Biochemist: The target is shikimate kinase from Cytophagales, with this sequence: MKLGKIYLIGMPGSGKSYFGKQLASSVEFPFVDLDHEIELQEGKEISAIFSEKGEAHFRKVESKMLVSLSEKYPGAIISTGGGTPCFHKGMEYMKDHGITIFLEADRELLIERIARKDHRPLMQGDVENRVDELLKARLPIYRSAHISIEHRDIDLLLAAIKAL

The starting design is an 89-residue minibinder: QVDPYPIFFEPLPKGLSREKAEELLRRFRPEEFGLEDDEVEVGIVYDDDDDDGDDPPPFFRVVFKRPFDLAEFRRLHRKMVAFLERLLQ

Structure prediction before any mutation:
Amino acid sequence: MKLGKIYLIGMPGSGKSYFGKQLASSVEFPFVDLDHEIELQEGKEISAIFSEKGEAHFRKVESKMLVSLSEKYPGAIISTGGGTPCFHKGMEYMKDHGITIFLEADRELLIERIARKDHRPLMQGDVENRVDELLKARLPIYRSAHISIEHRDIDLLLAAIKAL
Amino acid sequence: QVDPYPIFFEPLPKGLSREKAEELLRRFRPEEFGLEDDEVEVGIVYDDDDDDGDDPPPFFRVVFKRPFDLAEFRRLHRKMVAFLERLLQ
Repeated sequence: MKLGKIYLIGMPGSGKSYFGKQLASSVEFPFVDLDHEIELQEGKEISAIFSEKGEAHFRKVESKMLVSLSEKYPGAIISTGGGTPCFHKGMEYMKDHGITIFLEADRELLIERIARKDHRPLMQGDVENRVDELLKARLPIYRSAHISIEHRDIDLLLAAIKAL
Repeated sequence: QVDPYPIFFEPLPKGLSREKAEELLRRFRPEEFGLEDDEVEVGIVYDDDDDDGDDPPPFFRVVFKRPFDLAEFRRLHRKMVAFLERLLQ
């Protein structure tokens, strides 16, 4: 099976980076984390980009980085940010340039993981309410991915990719 | 502007001791893979930003500081897996 780019999509706390690293090892592909690459390019954390230049600026940078990485790597596992599919027609772009995988996660699990790993800003708000708002807004887009998985099973995922 | 570097990740055993982890890093020799010292950055990652639950394994991580084509990356990937298997047995 000849694999091209594989984009991992899902909420914060869905395990895109961890599963992505395992998948990359299994298929012998490089792993790329979109948010990390943005931080390297900008020389600052994403939270600082938001506070200094605003969300609209970040989403433009994010969209440009998505294209740049996609053009650079004919084969890679690309872990995207939670909002990457939702702005600048990001989902349409990814579906045109590779295989999109939505990593489903249980709502309660997302809340637990976000709360446990939450840093200062998210703990000031109701984490449960924020997760619900983001899911409501994003699920229709996430579910338009080529494949949605609930279980983190690489063999099952590869079989689903082959059936496309 | 910084060009993205390809990254090798390989899961390590969950029970890996700190001493064994440090041995893996100390014994990694870039020249055994045809690489210069400044062409790689090696480490072990114990935590994941997208936390996935109760006890993720650590990963052996190699950042390559030059571009490789995919075939070249896959050859190096296999050599690095073999290196890890030898030291973990």

Where does it sit?

Structural biologist: Along the target helix carrying Tyr18, Lys21 and Ser25, the following loop from Glu28 to Pro30, and the strand at Phe31. Binder loops also reach toward Tyr73 and Lys117. All structures and binding effects here are computed, not measured.

Biochemist: Does Asp48→Lys + Asp50→Arg in the binder tend to improve or spoil binding?

Structural biologist: It seems to do neither in the predictions. These loop aspartates only graze the target, at Lys21 and Gly13 respectively, and their replacements make similarly faint contacts, including with Lys117. That may be why reversing their charges is tolerated. The starting sequence remains our working design, on which variants are built.

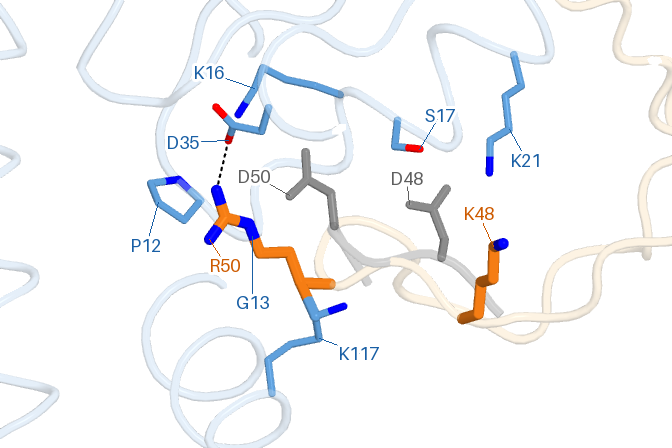
Asp48→Lys + Asp50→Arg, with old side chains gray, new ones orange, and target residues including Gly13, Lys21 and Lys117 blue. In every panel, a dashed line is a polar contact in that particular model; the text follows the consensus of the predictions, so the two can differ.

Biochemist: What does Arg78→Tyr mean for predicted binding?

Structural biologist: Decline. Arg78, in the binder's second helix, lies against target Glu28 and forms a salt bridge with it. Tyrosine finds no lasting contact, and binder His77 stops packing against target Ser25. Losing the charge pair is the likely cost.

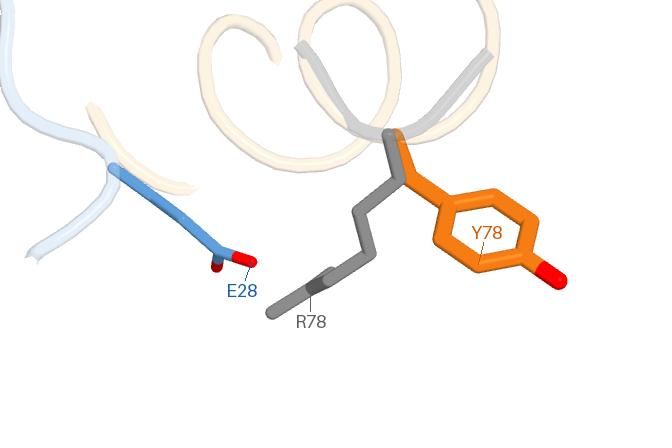
Arg78→Tyr beside target Glu28.

Biochemist: Does Pro6→Val + Phe9→Ala + Arg74→Tyr improve binding, or is it a liability?

Structural biologist: It's a major predicted liability. Loop residue Pro6 only brushes the target, but Phe9, on the first strand, rests against target Lys21 and Phe31. Arg74, on the second helix, hydrogen-bonds to the target backbone at Val27 and Glu28. The variant cannot be placed reliably, and it doesn't reveal which replacement is responsible.

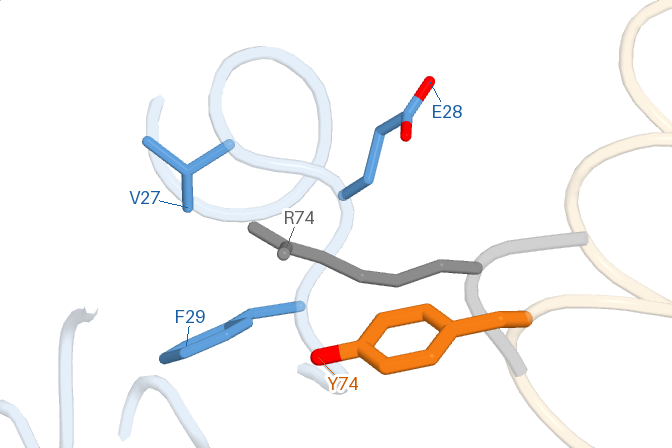
Arg74→Tyr with target Val27, Glu28 and Phe29.

Biochemist: Is binding lower or higher after Arg74→Gly?

Structural biologist: Lower, as modelled. Glycine gives up those hydrogen bonds and the packing against target Glu28 and Phe29, keeping only a trace of contact with Glu28. It also tends to loosen helices, which may add to the cost. Elsewhere, binder Leu70 gains contact with target Gly75, while Pro4 loses its backbone hydrogen bond to target Tyr73.

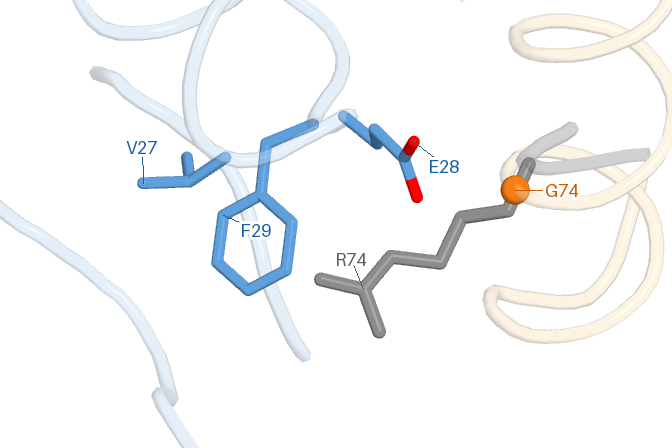
Arg74→Gly with target Val27, Glu28 and Phe29.

Biochemist: Verdict on Leu70→Lys?

Structural biologist: Detrimental, by prediction. Leu70, also in the second helix, leans on target Phe29. With lysine the binding arrangement becomes uncertain, so I can only infer that a charged side chain suits this nonpolar contact poorly.

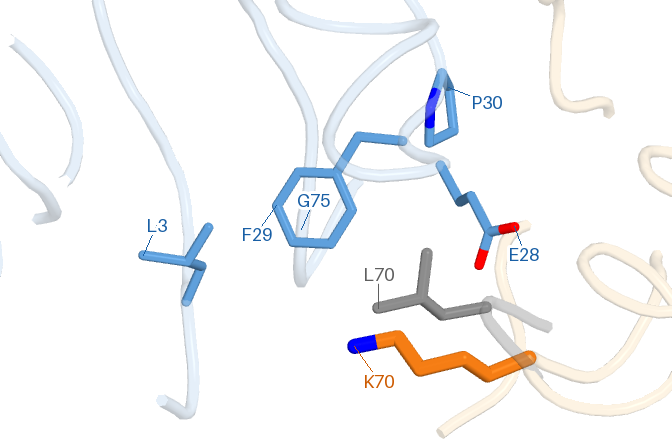
Leu70→Lys near target Phe29, Pro30 and Gly75.

Biochemist: How does Phe73→Arg alter the interaction?

Structural biologist: The computed interaction is greatly diminished. From the same helix, Phe73 lays its ring against target Glu28, Phe29 and Pro30. No convincing complex emerges with arginine. Although Glu28 is acidic, this spot probably needs a broad hydrophobic surface more than another positive charge.

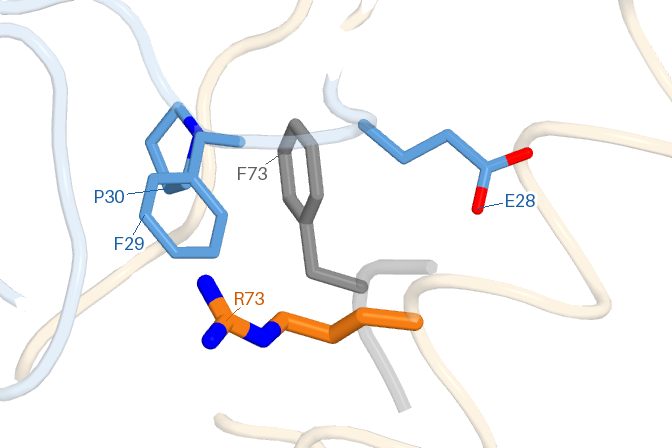
Phe73→Arg with target Glu28, Phe29 and Pro30.

Biochemist: Would Phe9→Thr tend to improve binding or spoil it?

Structural biologist: It is predicted to spoil it. Threonine generally suits strands, but is probably too short to cover target Phe31 and the hydrocarbon stem of Lys21 as the ring does. Its own contacts are unclear, because the binder's placement is doubtful.

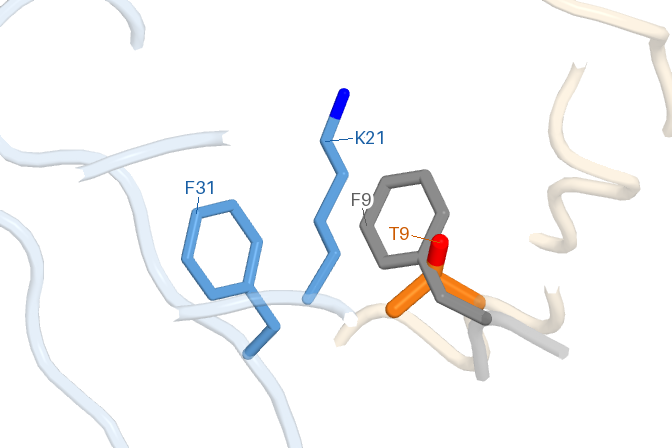
Phe9→Thr beside target Lys21 and Phe31.

Biochemist: Briefly, what follows from Phe9→Leu + Arg61→Glu + Leu70→Ile?

Structural biologist: A steep predicted decline. Positions 9 and 70 stay hydrophobic, but change shape where they meet target Lys21, Phe31 and Phe29. Arg61, on the third strand, has no stable target contact, though reversing its charge could affect the binder itself. There is no dependable structure, and the effects cannot be separated.

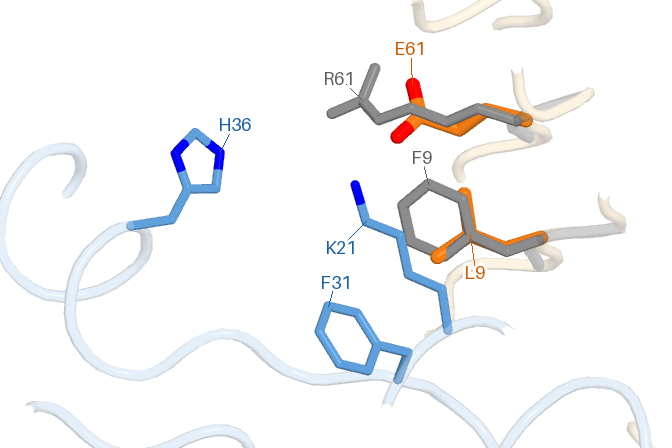
Phe9→Leu + Arg61→Glu with target Lys21, Phe31 and His36.

Biochemist: Is His77→Asn an improvement or a liability?

Structural biologist: A liability, as computed. His77, in the second helix, hydrogen-bonds to the backbone of target Ser25 and nestles against Ser25 and Glu28. The smaller asparagine merely skims Glu28. Binder Asp51 gains contacts with target Gly13 and Gly15, apparently without making up the loss.

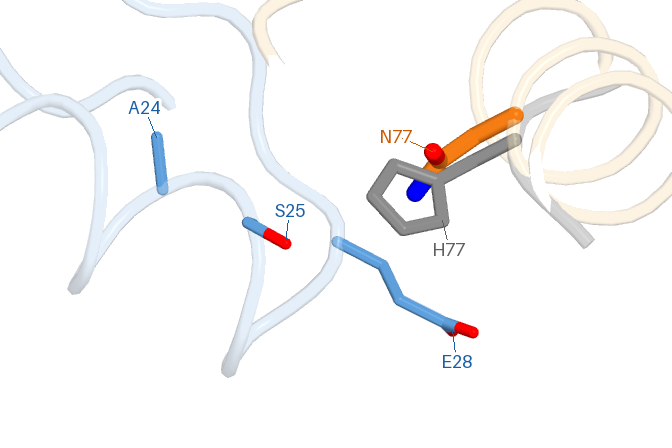
His77→Asn near target Ala24, Ser25 and Glu28.

Biochemist: Is binding lower or higher after Asp47→Met + Asp49→Glu?

Structural biologist: Neither; the prediction is essentially the same. In the binder's acidic loop, position 47 trades a salt bridge with target Lys117 for packing against Ser17, Tyr18 and Lys21, while position 49 stays peripheral. Binder Asp50 takes over the bridge, which may help even things out. The working design is still the starting one.

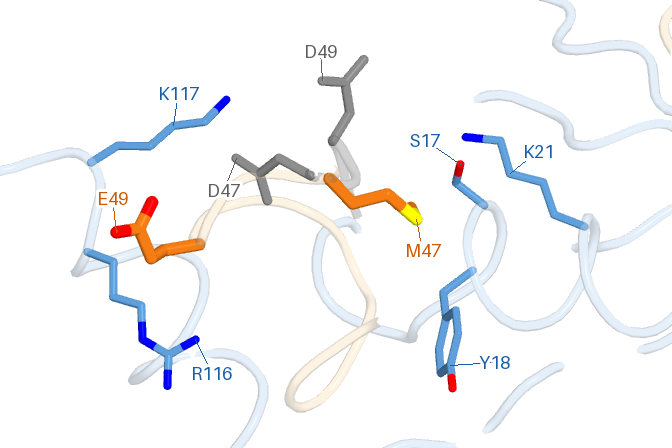
Asp47→Met + Asp49→Glu with target Ser17, Tyr18, Lys21, Arg116 and Lys117.

Biochemist: Your verdict on Asp48→Glu + Arg74→Glu?

Structural biologist: Strongly detrimental in the modelling, with no well-defined complex. I suspect position 74, where an acid replaces arginine's hydrogen-bond donors beside negatively charged target Glu28. Asp48 hardly meets the target, but its replacement cannot be cleared of blame.

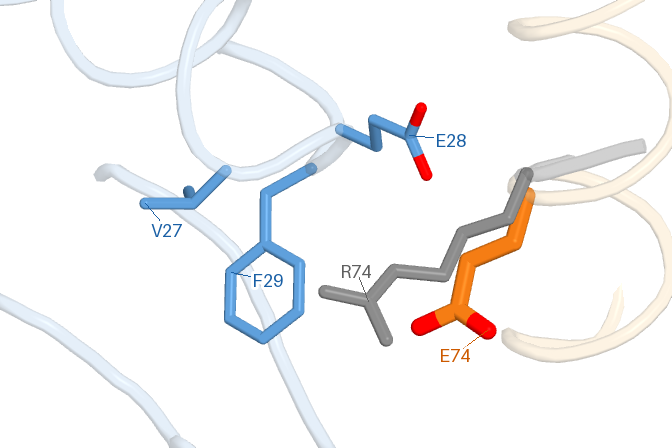
Arg74→Glu with target Val27, Glu28 and Phe29.

Biochemist: What does Gly53→Pro do to the interaction?

Structural biologist: The predicted interaction is enhanced, and this becomes the working design. The loop glycine scarcely reaches target Arg113, whereas proline sits against Tyr18 and may also stiffen the loop. Binder Val2 and Asp51 gain packing against target Leu40 and Gly15, respectively. Binder Pro4 shifts its backbone hydrogen bond from target Tyr73 to Lys72, and Arg74 loses its bond to the Glu28 backbone, so the effect may not be purely local.

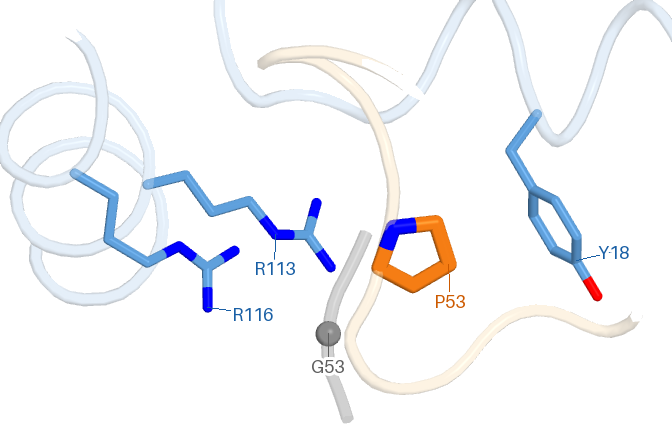
Gly53→Pro near target Tyr18, Arg113 and Arg116.

Biochemist: On that background, does Arg74→Tyr alone tend to improve or spoil binding?

Structural biologist: It is expected to spoil it badly. Here Arg74 hydrogen-bonds to the backbone of target Val27 and forms a salt bridge with Glu28. Tyrosine leaves the docking unresolved; its rigid, uncharged ring presumably cannot stand in for arginine's flexible, positive end. Arginine stays.

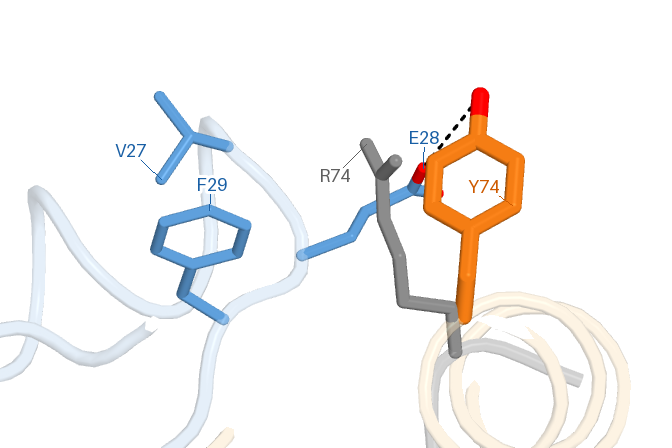
Arg74→Tyr beside target Val27, Glu28 and Phe29.

Biochemist: How would you sum up Val2→Tyr + Asp50→Phe?

Structural biologist: A large predicted improvement, and both enter the working design. Near the binder's amino terminus, Tyr2 keeps valine's contact with target Leu40, extends to Gln41 and Met65, and hydrogen-bonds to Glu37. Loop position 50 exchanges contact with target Lys117 and a salt bridge to Arg120 for packing against Arg113. Binder Asp3 also gains a salt bridge with target Lys72. Broader aromatic contact plausibly helps, but neither replacement can be credited alone.

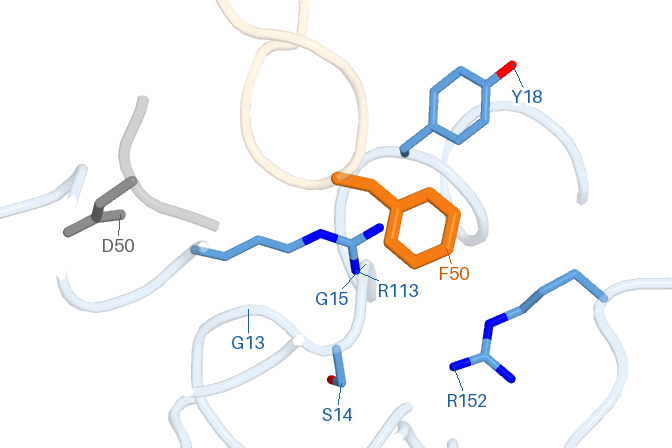
Asp50→Phe near target Gly13, Tyr18 and Arg113, with the old binder superimposed on the new pose.

Biochemist: Does Pro6→Met help, or is it a liability?

Structural biologist: It's a predicted liability, so proline stays. Pro6 now rests against target Tyr73, while methionine has no consistent partner. Binder Tyr2 also loses its packing against target Leu40, Gln41 and Met65, suggesting that proline holds this terminal segment in position.

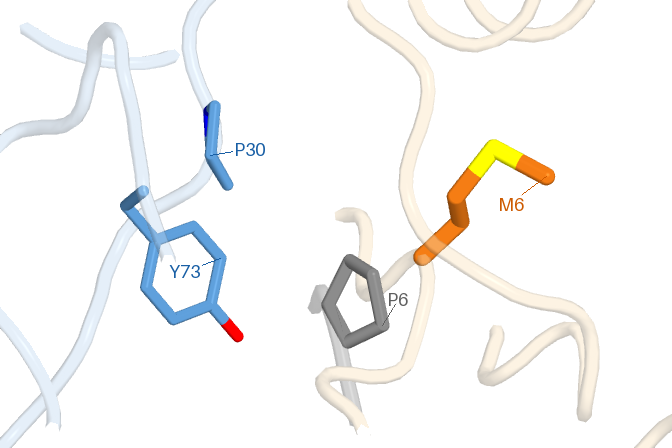
Pro6→Met with target Pro30 and Tyr73.

Biochemist: Is binding lower or higher with Phe9→Tyr + Asp47→Glu + Asp51→Glu?

Structural biologist: Higher, by prediction, and all three join the working design. Tyr9 preserves the ring contacts with target Lys21 and Phe31. Position 47 already meets target Tyr18 and forms a salt bridge with Lys21; glutamate keeps both and adds packing and a hydrogen bond to Ser17. Position 51 goes from grazing target Tyr18 to a backbone hydrogen bond with Arg116. Extra reach may help, though no replacement is isolated.

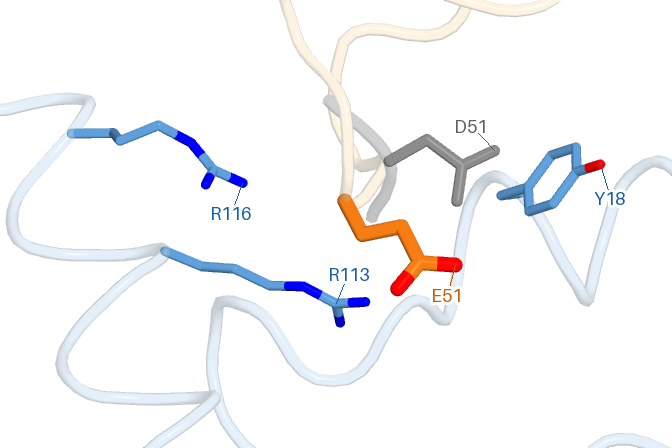
Asp51→Glu near target Tyr18, Arg113 and Arg116.

Biochemist: Verdict on Asp49→Ile?

Structural biologist: Detrimental, as modelled, so it isn't kept. Asp49 lightly skirts target Gly13 and Gly15 through Tyr18, while isoleucine just brushes Arg116. Those faint contacts explain little. Binder Phe50, however, leaves target Tyr18 for Gly13, Arg113 and Lys117, and Tyr2 loses packing against target Glu37, so the cost may be indirect.

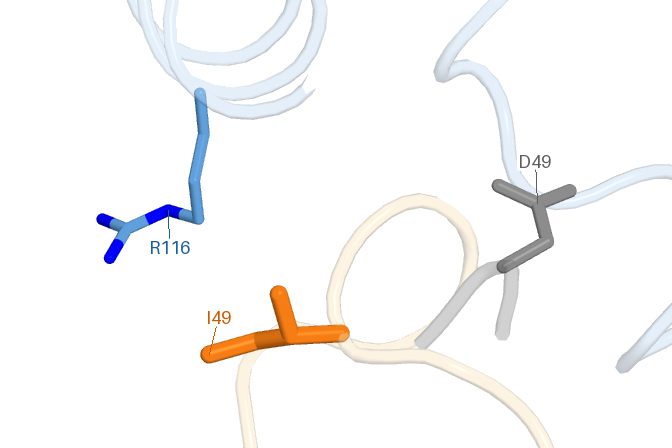
Asp49→Ile beside target Arg116, with the old binder overlaid on the new pose.

Biochemist: Which design comes out best overall?

Structural biologist: The one carrying Val2→Tyr + Phe9→Tyr + Asp47→Glu + Asp50→Phe + Asp51→Glu + Gly53→Pro. Its predicted binding is far better than the starting design's, and its interface is modelled with confidence: QYDPYPIFYEPLPKGLSREKAEELLRRFRPEEFGLEDDEVEVGIVYEDDFEDPDDPPPFFRVVFKRPFDLAEFRRLHRKMVAFLERLLQ

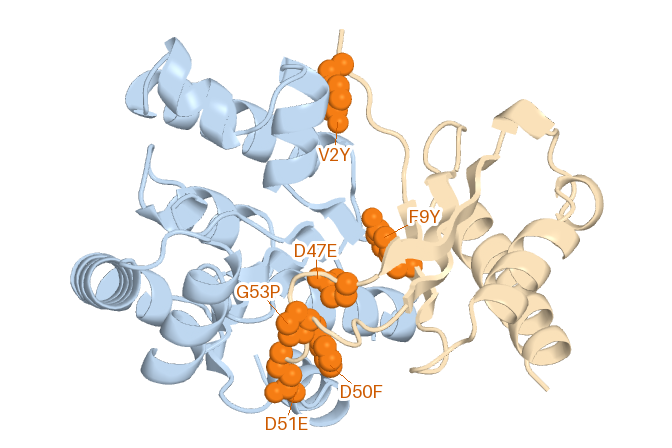
The whole final complex, with the target pale blue, the binder pale orange, and side chains that differ from the start as orange spheres.

Biochemist: What does this target want from a binder?

Structural biologist: The predictions favor a helix fitted to the target from Ser25 to Pro30. It needs hydrophobic Leu70 and Phe73 against target Phe29, His77 against Ser25, Arg74 donating hydrogen bonds to the target backbone, and Arg78 pairing with Glu28. Alongside, binder Ile7 pairs backbone to backbone with target Phe31, and position 9 appears to want an aromatic ring over Lys21 and Phe31.

Around that core, they favor prolines at binder positions 6 and 53. Other preferences come only from combined replacements: Tyr2 against the target helix bearing Glu37 and Leu40, Glu47 reaching target Ser17 and Lys21, and Phe50, which ends up against target Tyr18 and, like Glu51, makes a backbone hydrogen bond to Arg116.

They argue against positive charges at binder positions 70 and 73, small side chains at 9 and 77, giving up either of those helix arginines, and isoleucine at 49. The acidic loop tolerates some changes of charge, but even a residue with little direct contact may matter through where it puts its neighbors.